The site on this GyrI-like small molecule binding domain-containing protein from Methanobacterium poses a mixed chemical problem. Nonpolar side chains on its strands and loops lie among acidic residues and exposed backbone, so a binder has to cover greasy surface without leaving polar groups deprived of both water and a partner.

Target sequence: MSIEIGNRVFDGPHLLKDWDPLNFPSIYAILMKPDPKNEPESYQLLYICESSEFSELESGLDHPQYEYWFKEAGFKSNVYIGAHVMPNSTFEDRKLLKNALISMYEPVCNSQSNAP

Starting minibinder, 81 residues: SRLEREFASVIGRQESVLKIARPVYAEYKRARRRWKAGDRSPEVAEEIRDLEATQRRLSDKYAVIYAELQAVQEAMARAAQ

Folding the sequences together gives this model.
Amino acid sequence: MSIEIGNRVFDGPHLLKDWDPLNFPSIYAILMKPDPKNEPESYQLLYICESSEFSELESGLDHPQYEYWFKEAGFKSNVYIGAHVMPNSTFEDRKLLKNALISMYEPVCNSQSNAP
Amino acid sequence: SRLEREFASVIGRQESVLKIARPVYAEYKRARRRWKAGDRSPEVAEEIRDLEATQRRLSDKYAVIYAELQAVQEAMARAAQ
């Protein structure tokens, strides 16, 4: 399953609670469903980051920003993740794409001060 | 169209690599934790080496598929002009 964000293909969306971090340099997108009951195929982008933010985590639920994603999503099974794997990318390569996507979509959780 | 089928095929191949890569990395992390905790047996060392080799093979495979995806997307963009 895949979703396109900013003309880039993201693997997912996957339920964050069921998703294990990858060992590939990636851009991650955190998503929620604004209306899961009536529009289960519609997602809202909450947060964009590059994969180093997940490198030592056992679970995506351990991410320092998880409480903000949860607050927007309303419940644990409404927090999703997509991954755009960028093989052989440097941190600077991923930072440029991350910042471009943040500028384009202005995800609500990226404006919450502690995002890199 | 032919390009749309090609795109779907490349996406499927990426998904297949990631389905294998996730549990491999989870196993690697567990083996590394055992090593750090003092379990320095030959069995743990071999497991770490094997998992590192598997991760390298998966990364190389993904890089090839990623380049193919870029080529297909470029062709689709050109066809849309």
């Amino acid at each position: 399953m895949s979703i396109e964000i900013g003309n880039r293909v993201f693997d997912g969306p996957h339920l964050l609670k069921d998703w294990d971090p990858l060992n590939f340099p990636s851009i991650y997108a955190i998503l929620m469903k604004p209306d899961p009951k009536n529009e289960p195929e519609s997602y809202q982008l909450l947060y964009i980051c590059e994969s180093s933010e997940f490198s030592e985590l056992e679970s995506g639920l351990d991410h320092p920003q998880y409480e903000y994603w949860f607050k927007e999503a309303g419940f644990k099974s409404n927090v999703y993740i997509g991954a755009h794997v960028m093989p052989n990318s440097t941190f600077e390569d991923r930072k440029l794409l991350k910042n471009a996507l943040i500028s384009m979509y202005e995800p609500v959780c990226n404006s919450q001060s502690n995002a890199p | 169209s032919r390009l749309e089928r090609e795109f779907a095929s490349v996406i499927g191949r990426q998904e297949s690599v990631l389905k294998i890569a996730r549990p491999v990395y989870a196993e690697y992390k567990r083996a590394r934790r055992r090593w750090k905790a003092g379990d320095r047996s030959p069995e743990v060392a071999e497991e770490i080496r094997d998992l590192e080799a598997t991760q390298r093979r998966l990364s190389d495979k993904y890089a090839v598929i990623y380049a193919e995806l870029q080529a297909v997307q470029e062709a689709m963009a050109r066809a849309a002009q």

All structures and outcomes here are computed rather than measured, with each change judged from a predicted complex. At the outset, the binder's first helix runs past target Val9, Asp11, Leu22 and Phe24, while its second meets Asn23, Phe24 and the stretch from His84 to Pro87.

## Design 1: A21E

With A21E on the binder, predicted binding is about level with the start. Binder Ala21, on the first helix, rests against target Phe24. Glutamate keeps that contact and adds a hydrogen bond to the target's Asn23 backbone, a gain perhaps offset by partly burying a charge. Alanine stays.

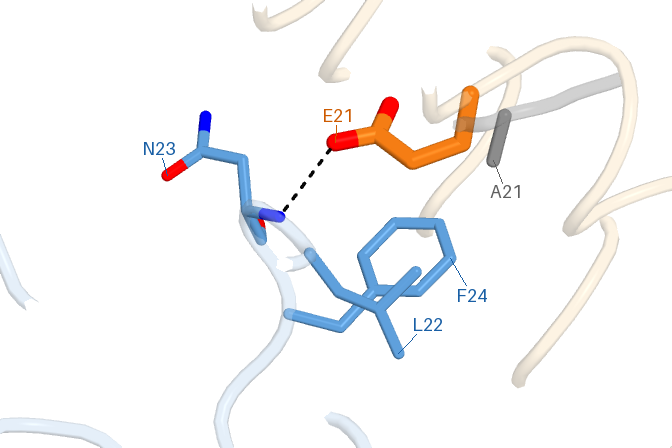
A21E beside target Leu22, Asn23 and Phe24, with the old side chain gray, the new one orange and target residues blue. In every panel, a dashed line is a polar contact in that particular model; the text counts only contacts that most of the models share.

## Design 2: E15R/R22L/K29Y

E15R/R22L/K29Y is predicted to make a far poorer binder than the best design so far. On the first helix, Glu15 and Lys29 originally hydrogen-bond to the target backbone at Met1 and Leu57, and Arg22 pairs with target Asp11. The variant cannot be placed reliably, so no single change can be blamed, and all are dropped.

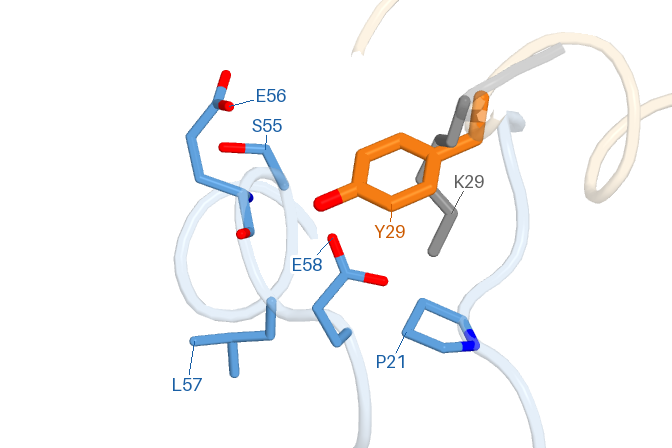
K29Y near target Ser55 to Glu58, with the variant laid onto the earlier pose.

## Design 3: R22Y/K29D/Y66E

With R22Y/K29D/Y66E, modelled binding gets much worse. The binder gives up two first-helix cations and the second-helix ring that covers target His84, Met86 and Pro87. Adding carboxylates near an acidic surface plausibly hurts, though the new contacts are too uncertain to read. None is kept.

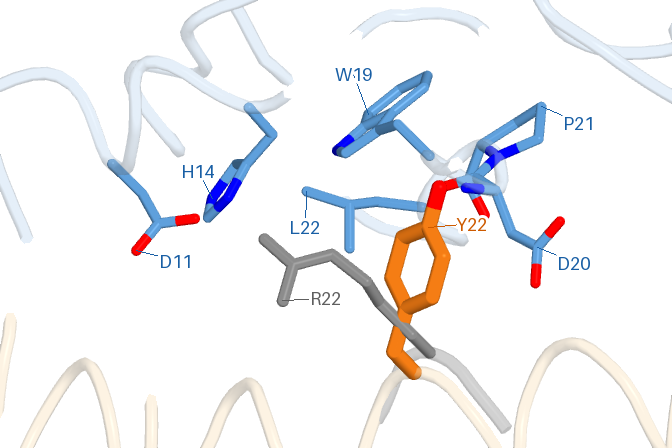
R22Y near target Asp11, His14 and Leu22, with the variant laid onto the earlier pose.

## Design 4: R33K

Once R33K is introduced, the predicted interaction persists essentially unaltered. Binder Arg33, late in the first helix, only grazes target Glu58, whereas lysine forms a salt bridge with it. Such a peripheral pair may gain little in competition with water. Arginine remains.

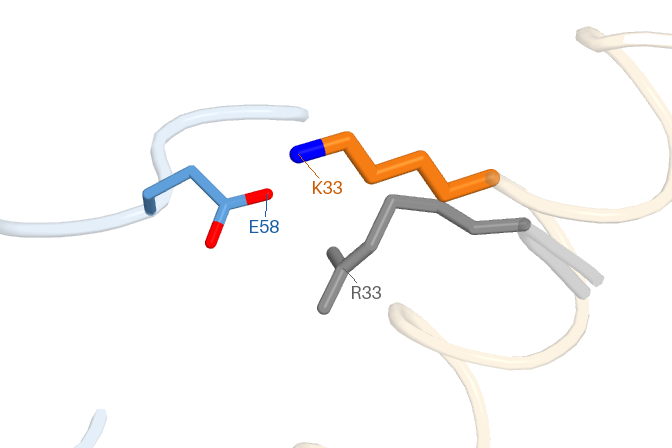
R33K beside target Glu58.

## Design 5: K29V/Y62F/Y66R

The model suggests that K29V/Y62F/Y66R leaves affinity far lower than before. Valine cannot make binder Lys29's hydrogen bond, and of the two second-helix tyrosines around target Pro87, one loses its hydroxyl and the other its ring. Without a dependable pose the cause is unresolved, and the changes are discarded.

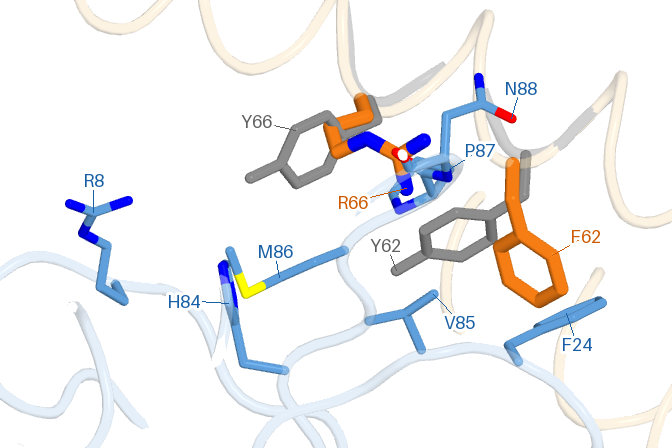
Y62F/Y66R near target His84 to Asn88, with the variant laid onto the earlier pose.

## Design 6: I11L

The computed consequence of I11L is weakened binding. Binder Ile11, early in the first helix, lies against target Val9, while leucine meets Ser2 instead. Losing the nonpolar partner seems to outweigh a new salt bridge from binder Lys36 to target Glu56. Isoleucine stays.

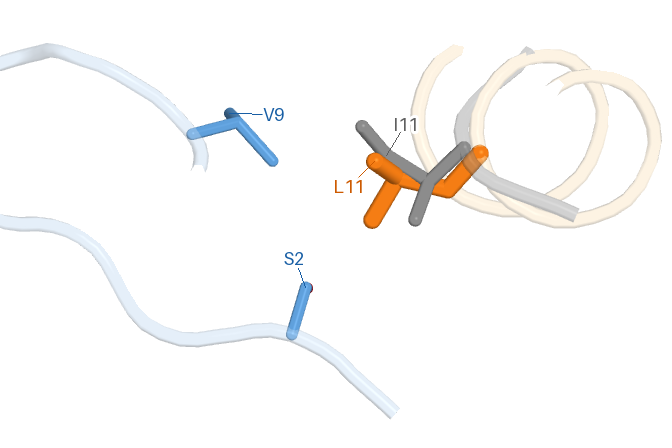
I11L with target Ser2 and Val9.

## Design 7: L18I

L18I on the binder leaves predicted binding about flat against the best design so far. Leu18, midway along the first helix, nestles among target Asp11, Leu22, Phe24 and Val85. Isoleucine retains only Asp11 and Leu22, but binder Arg22 gains a possibly compensating hydrogen bond to the target's Asp20 backbone. Leucine is retained.

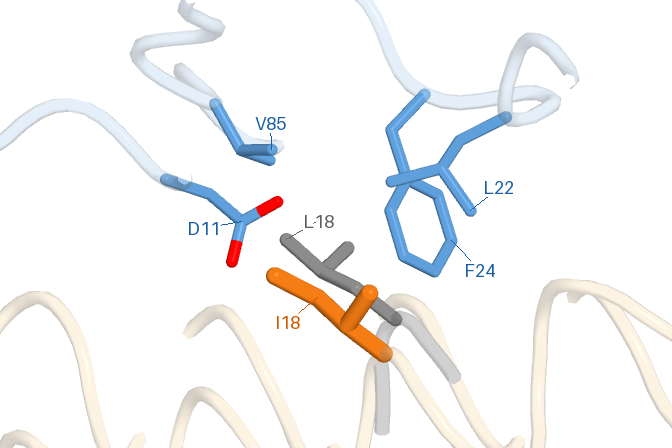
L18I among target Asp11, Leu22, Phe24 and Val85.

## Design 8: I11L/L18V/R33H

I11L/L18V/R33H is expected to give a much poorer binder. Along the first helix, Leu11 again leaves target Val9, the shorter Val18 reaches only target Leu22, and His33 finds no lasting partner. The loss exceeds that of I11L alone, suggesting a further cost from thinner packing at position 18, although R33H may contribute. All are dropped.

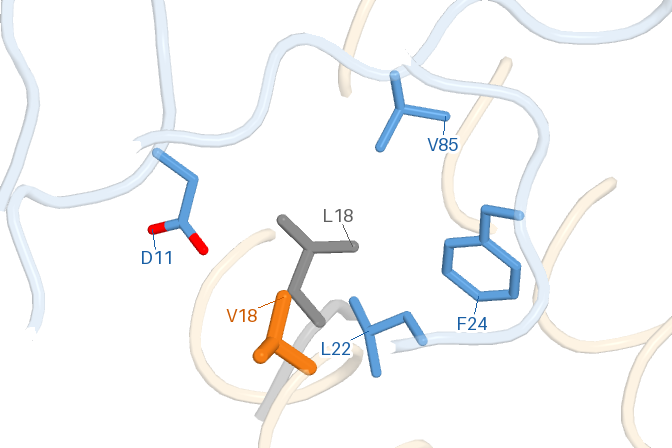
L18V among target Asp11, Leu22, Phe24 and Val85.

## Design 9: V17T

When it comes to V17T, predicted binding gets worse. Binder Val17, on the first helix, brushes target Phe24, and the similarly sized but more polar threonine holds no stable contact. Binder Glu15 meanwhile gains hydrogen bonds to target Ser2, so the contacts do not readily explain the decline. Valine stays.

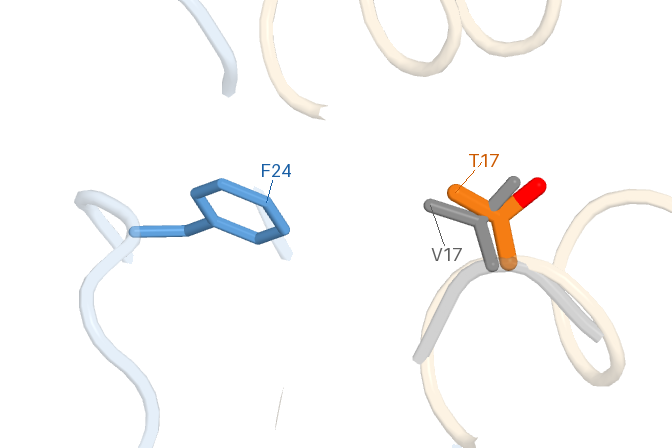
V17T beside target Phe24.

## Design 10: A21Y/Y66V/L69V

Once A21Y/Y66V/L69V is introduced, the modelled interaction weakens sharply. The binder gains bulk against target Phe24, while its second-helix side chains facing target Pro87 and Val9 shrink. Crowding and lost packing are both possible, but no trustworthy pose emerges. The set is rejected.

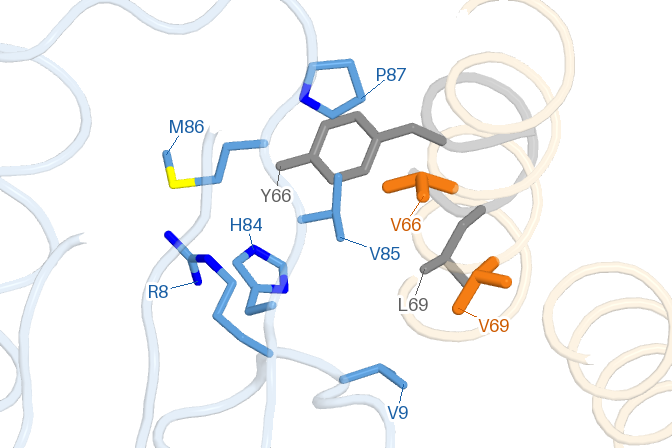
Y66V/L69V near target Val9 and His84 to Pro87.

## Design 11: F7K

The model suggests that F7K leaves affinity higher than before. Binder Phe7, near the start of the first helix, leans on target Val9, whereas lysine forms a salt bridge with target Glu4. The trade probably pays because it engages an acidic strand residue while binder Ile11 and Leu69 still cover Val9. This becomes the best design so far.

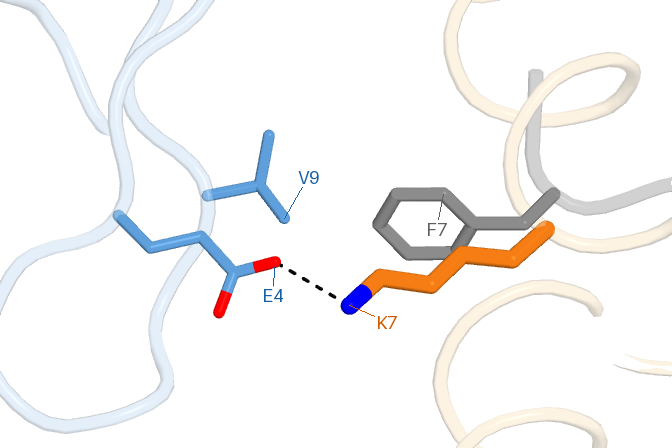
F7K with target Glu4 and Val9.

## Design 12: Q55W

The predicted consequence of adding Q55W to the F7K design is roughly preserved binding. Binder Gln55, on the second helix, hydrogen-bonds to target Asn23. Tryptophan bonds to that residue's backbone and spreads over Leu22 to Phe24, yet the wider contact brings no evident advantage. Glutamine stays.

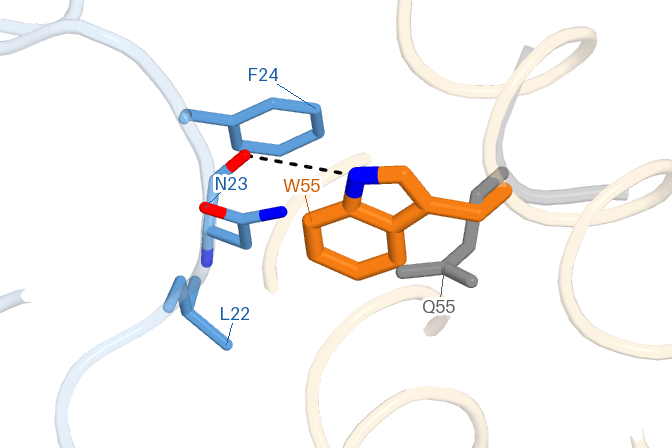
Q55W against target Leu22, Asn23 and Phe24.

## Design 13: A21H/R22V/Y66S

A21H/R22V/Y66S on the binder sends predicted binding far below the best design so far. His21 still meets target Phe24, and Val22 joins it there, giving up arginine's links to target Asp11, His14 and Leu22. Binder Ser66 loses hold of target His84, Met86 and Pro87. Uncovering that patch is one plausible cause, and none of the changes is kept.

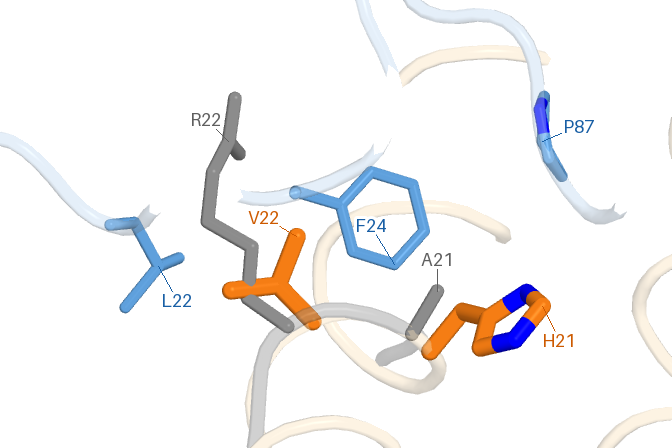
A21H/R22V near target Leu22 and Phe24, with the old binder laid onto the new pose.

## Design 14: S59L

S59L is predicted to make a better binder than the best design so far. Ser59, on the second helix, touches only target Phe24, while leucine also reaches Pro25 and Pro87. A larger nonpolar side chain apparently suits the space between these two hydrophobic loop segments. S59L is carried forward with F7K.

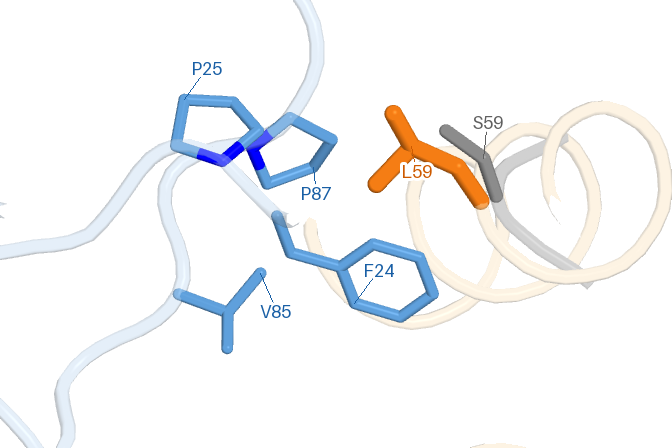
S59L among target Phe24, Pro25, Val85 and Pro87.

## Design 15: Y66P

With Y66P, computed binding gets far worse. Binder Tyr66 here hydrogen-bonds to target His84 and covers it, Met86 and Pro87, whereas proline merely skims Val85. Proline may also distort the second helix, which would fit the wider rearrangement: despite some new contacts, binder Ile11, Glu15 and Tyr62 lose packing against target Val9, Met1 and Pro87, respectively. Tyrosine stays.

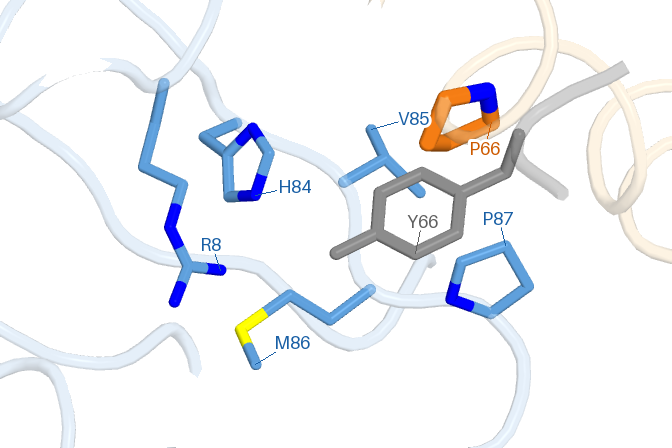
Y66P near target Arg8 and His84 to Pro87.

## Design 16: A21Y/Q55M/Q73A

Once A21Y/Q55M/Q73A is introduced, the predicted interaction weakens greatly. Binder Tyr21 meets target Leu22 and Phe24 and bonds to the Asn23 backbone. However, binder Met55 loses glutamine's hydrogen bond, and Ala73, late in the second helix, loses glancing contacts with target Asn7 and Val9. The missing bond or tyrosine's bulk may be responsible. All are dropped.

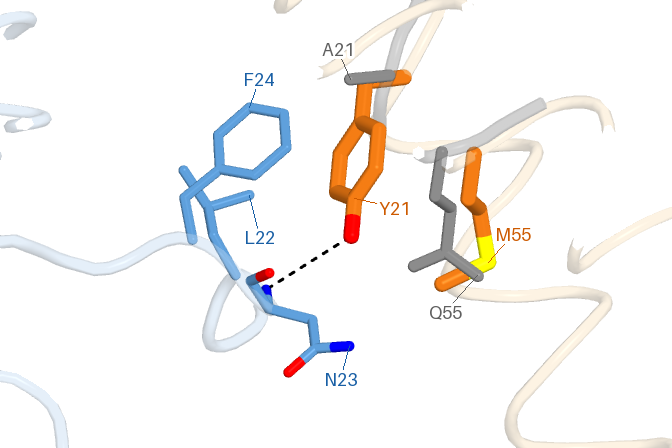
A21Y/Q55M around target Leu22, Asn23 and Phe24.

## Design 17: R22A/K29L/R32K

The model suggests that R22A/K29L/R32K, all on the first helix, raises affinity above the best design so far. Binder Ala22 gives up the salt bridge to target Asp11 and sits against Asp20. Binder Leu29 rests on target Glu56, replacing a lysine that by now only grazes Asp20 and Glu58, and position 32 has no stable contact before or after.

Target Glu56 also gains a backbone hydrogen bond from binder Tyr25 and a salt bridge from Lys36, while binder Tyr66 loses its bond to target His84. Closer seating on the acidic loop may explain the gain, but no change earns individual credit. All three are kept.

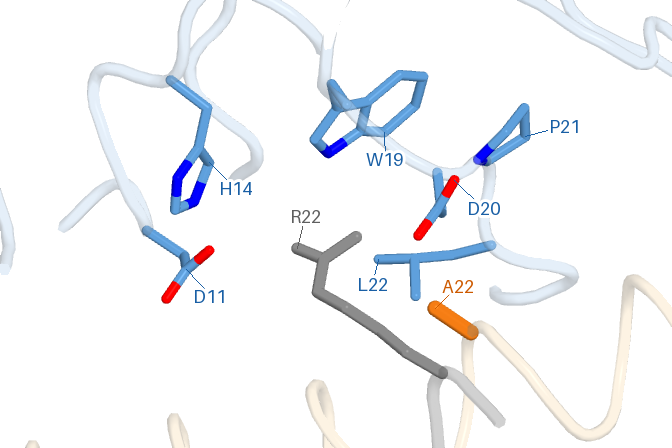
R22A near target Asp11, His14, Asp20 and Leu22.

## What the predictions favor

The best design overall carries F7K/R22A/K29L/R32K/S59L and is predicted to bind far better than the start, with a confidently modelled interface.

Final sequence: SRLEREKASVIGRQESVLKIAAPVYAEYLRAKRRWKAGDRSPEVAEEIRDLEATQRRLLDKYAVIYAELQAVQEAMARAAQ

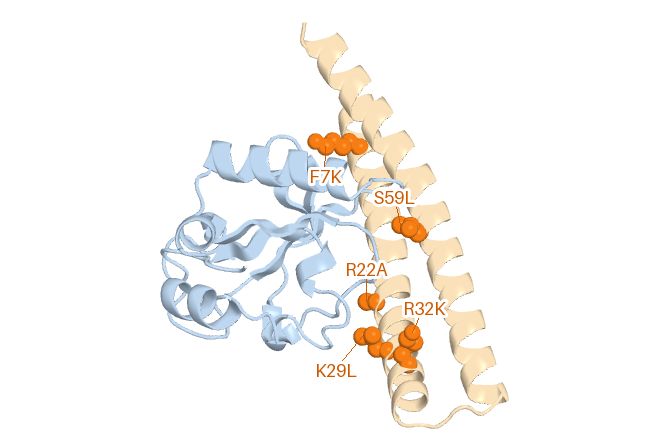
The whole final complex, with the target pale blue, the binder pale orange and side chains that differ from the start as orange spheres.

The predictions favor a nonpolar center over target Leu22, Phe24, Pro25, Val85 and Pro87, supplied by binder Leu18, Ala21, Tyr25, Leu59, Tyr62 and Tyr66. Leucine is preferred to serine at binder position 59, and isoleucine to leucine at position 11, opposite target Val9. At the edges they favor cations, with binder Lys7, Arg33 and Lys36 meeting target Glu4, Glu58 and Glu56, while binder Glu15, Tyr25 and Gln55 supply hydrogen bonds. A salt bridge to target Asp11 is dispensable, at least alongside K29L/R32K.

Extra contacts alone, as with A21E or Q55W, bring no predicted gain. In the binder, the models argue against threonine at position 17 and proline at 66. Every other design that replaces Tyr66, puts a ring at 21 or shortens Leu18 also fares badly, so these changes are best avoided, with the caution that each appears only in combination with others.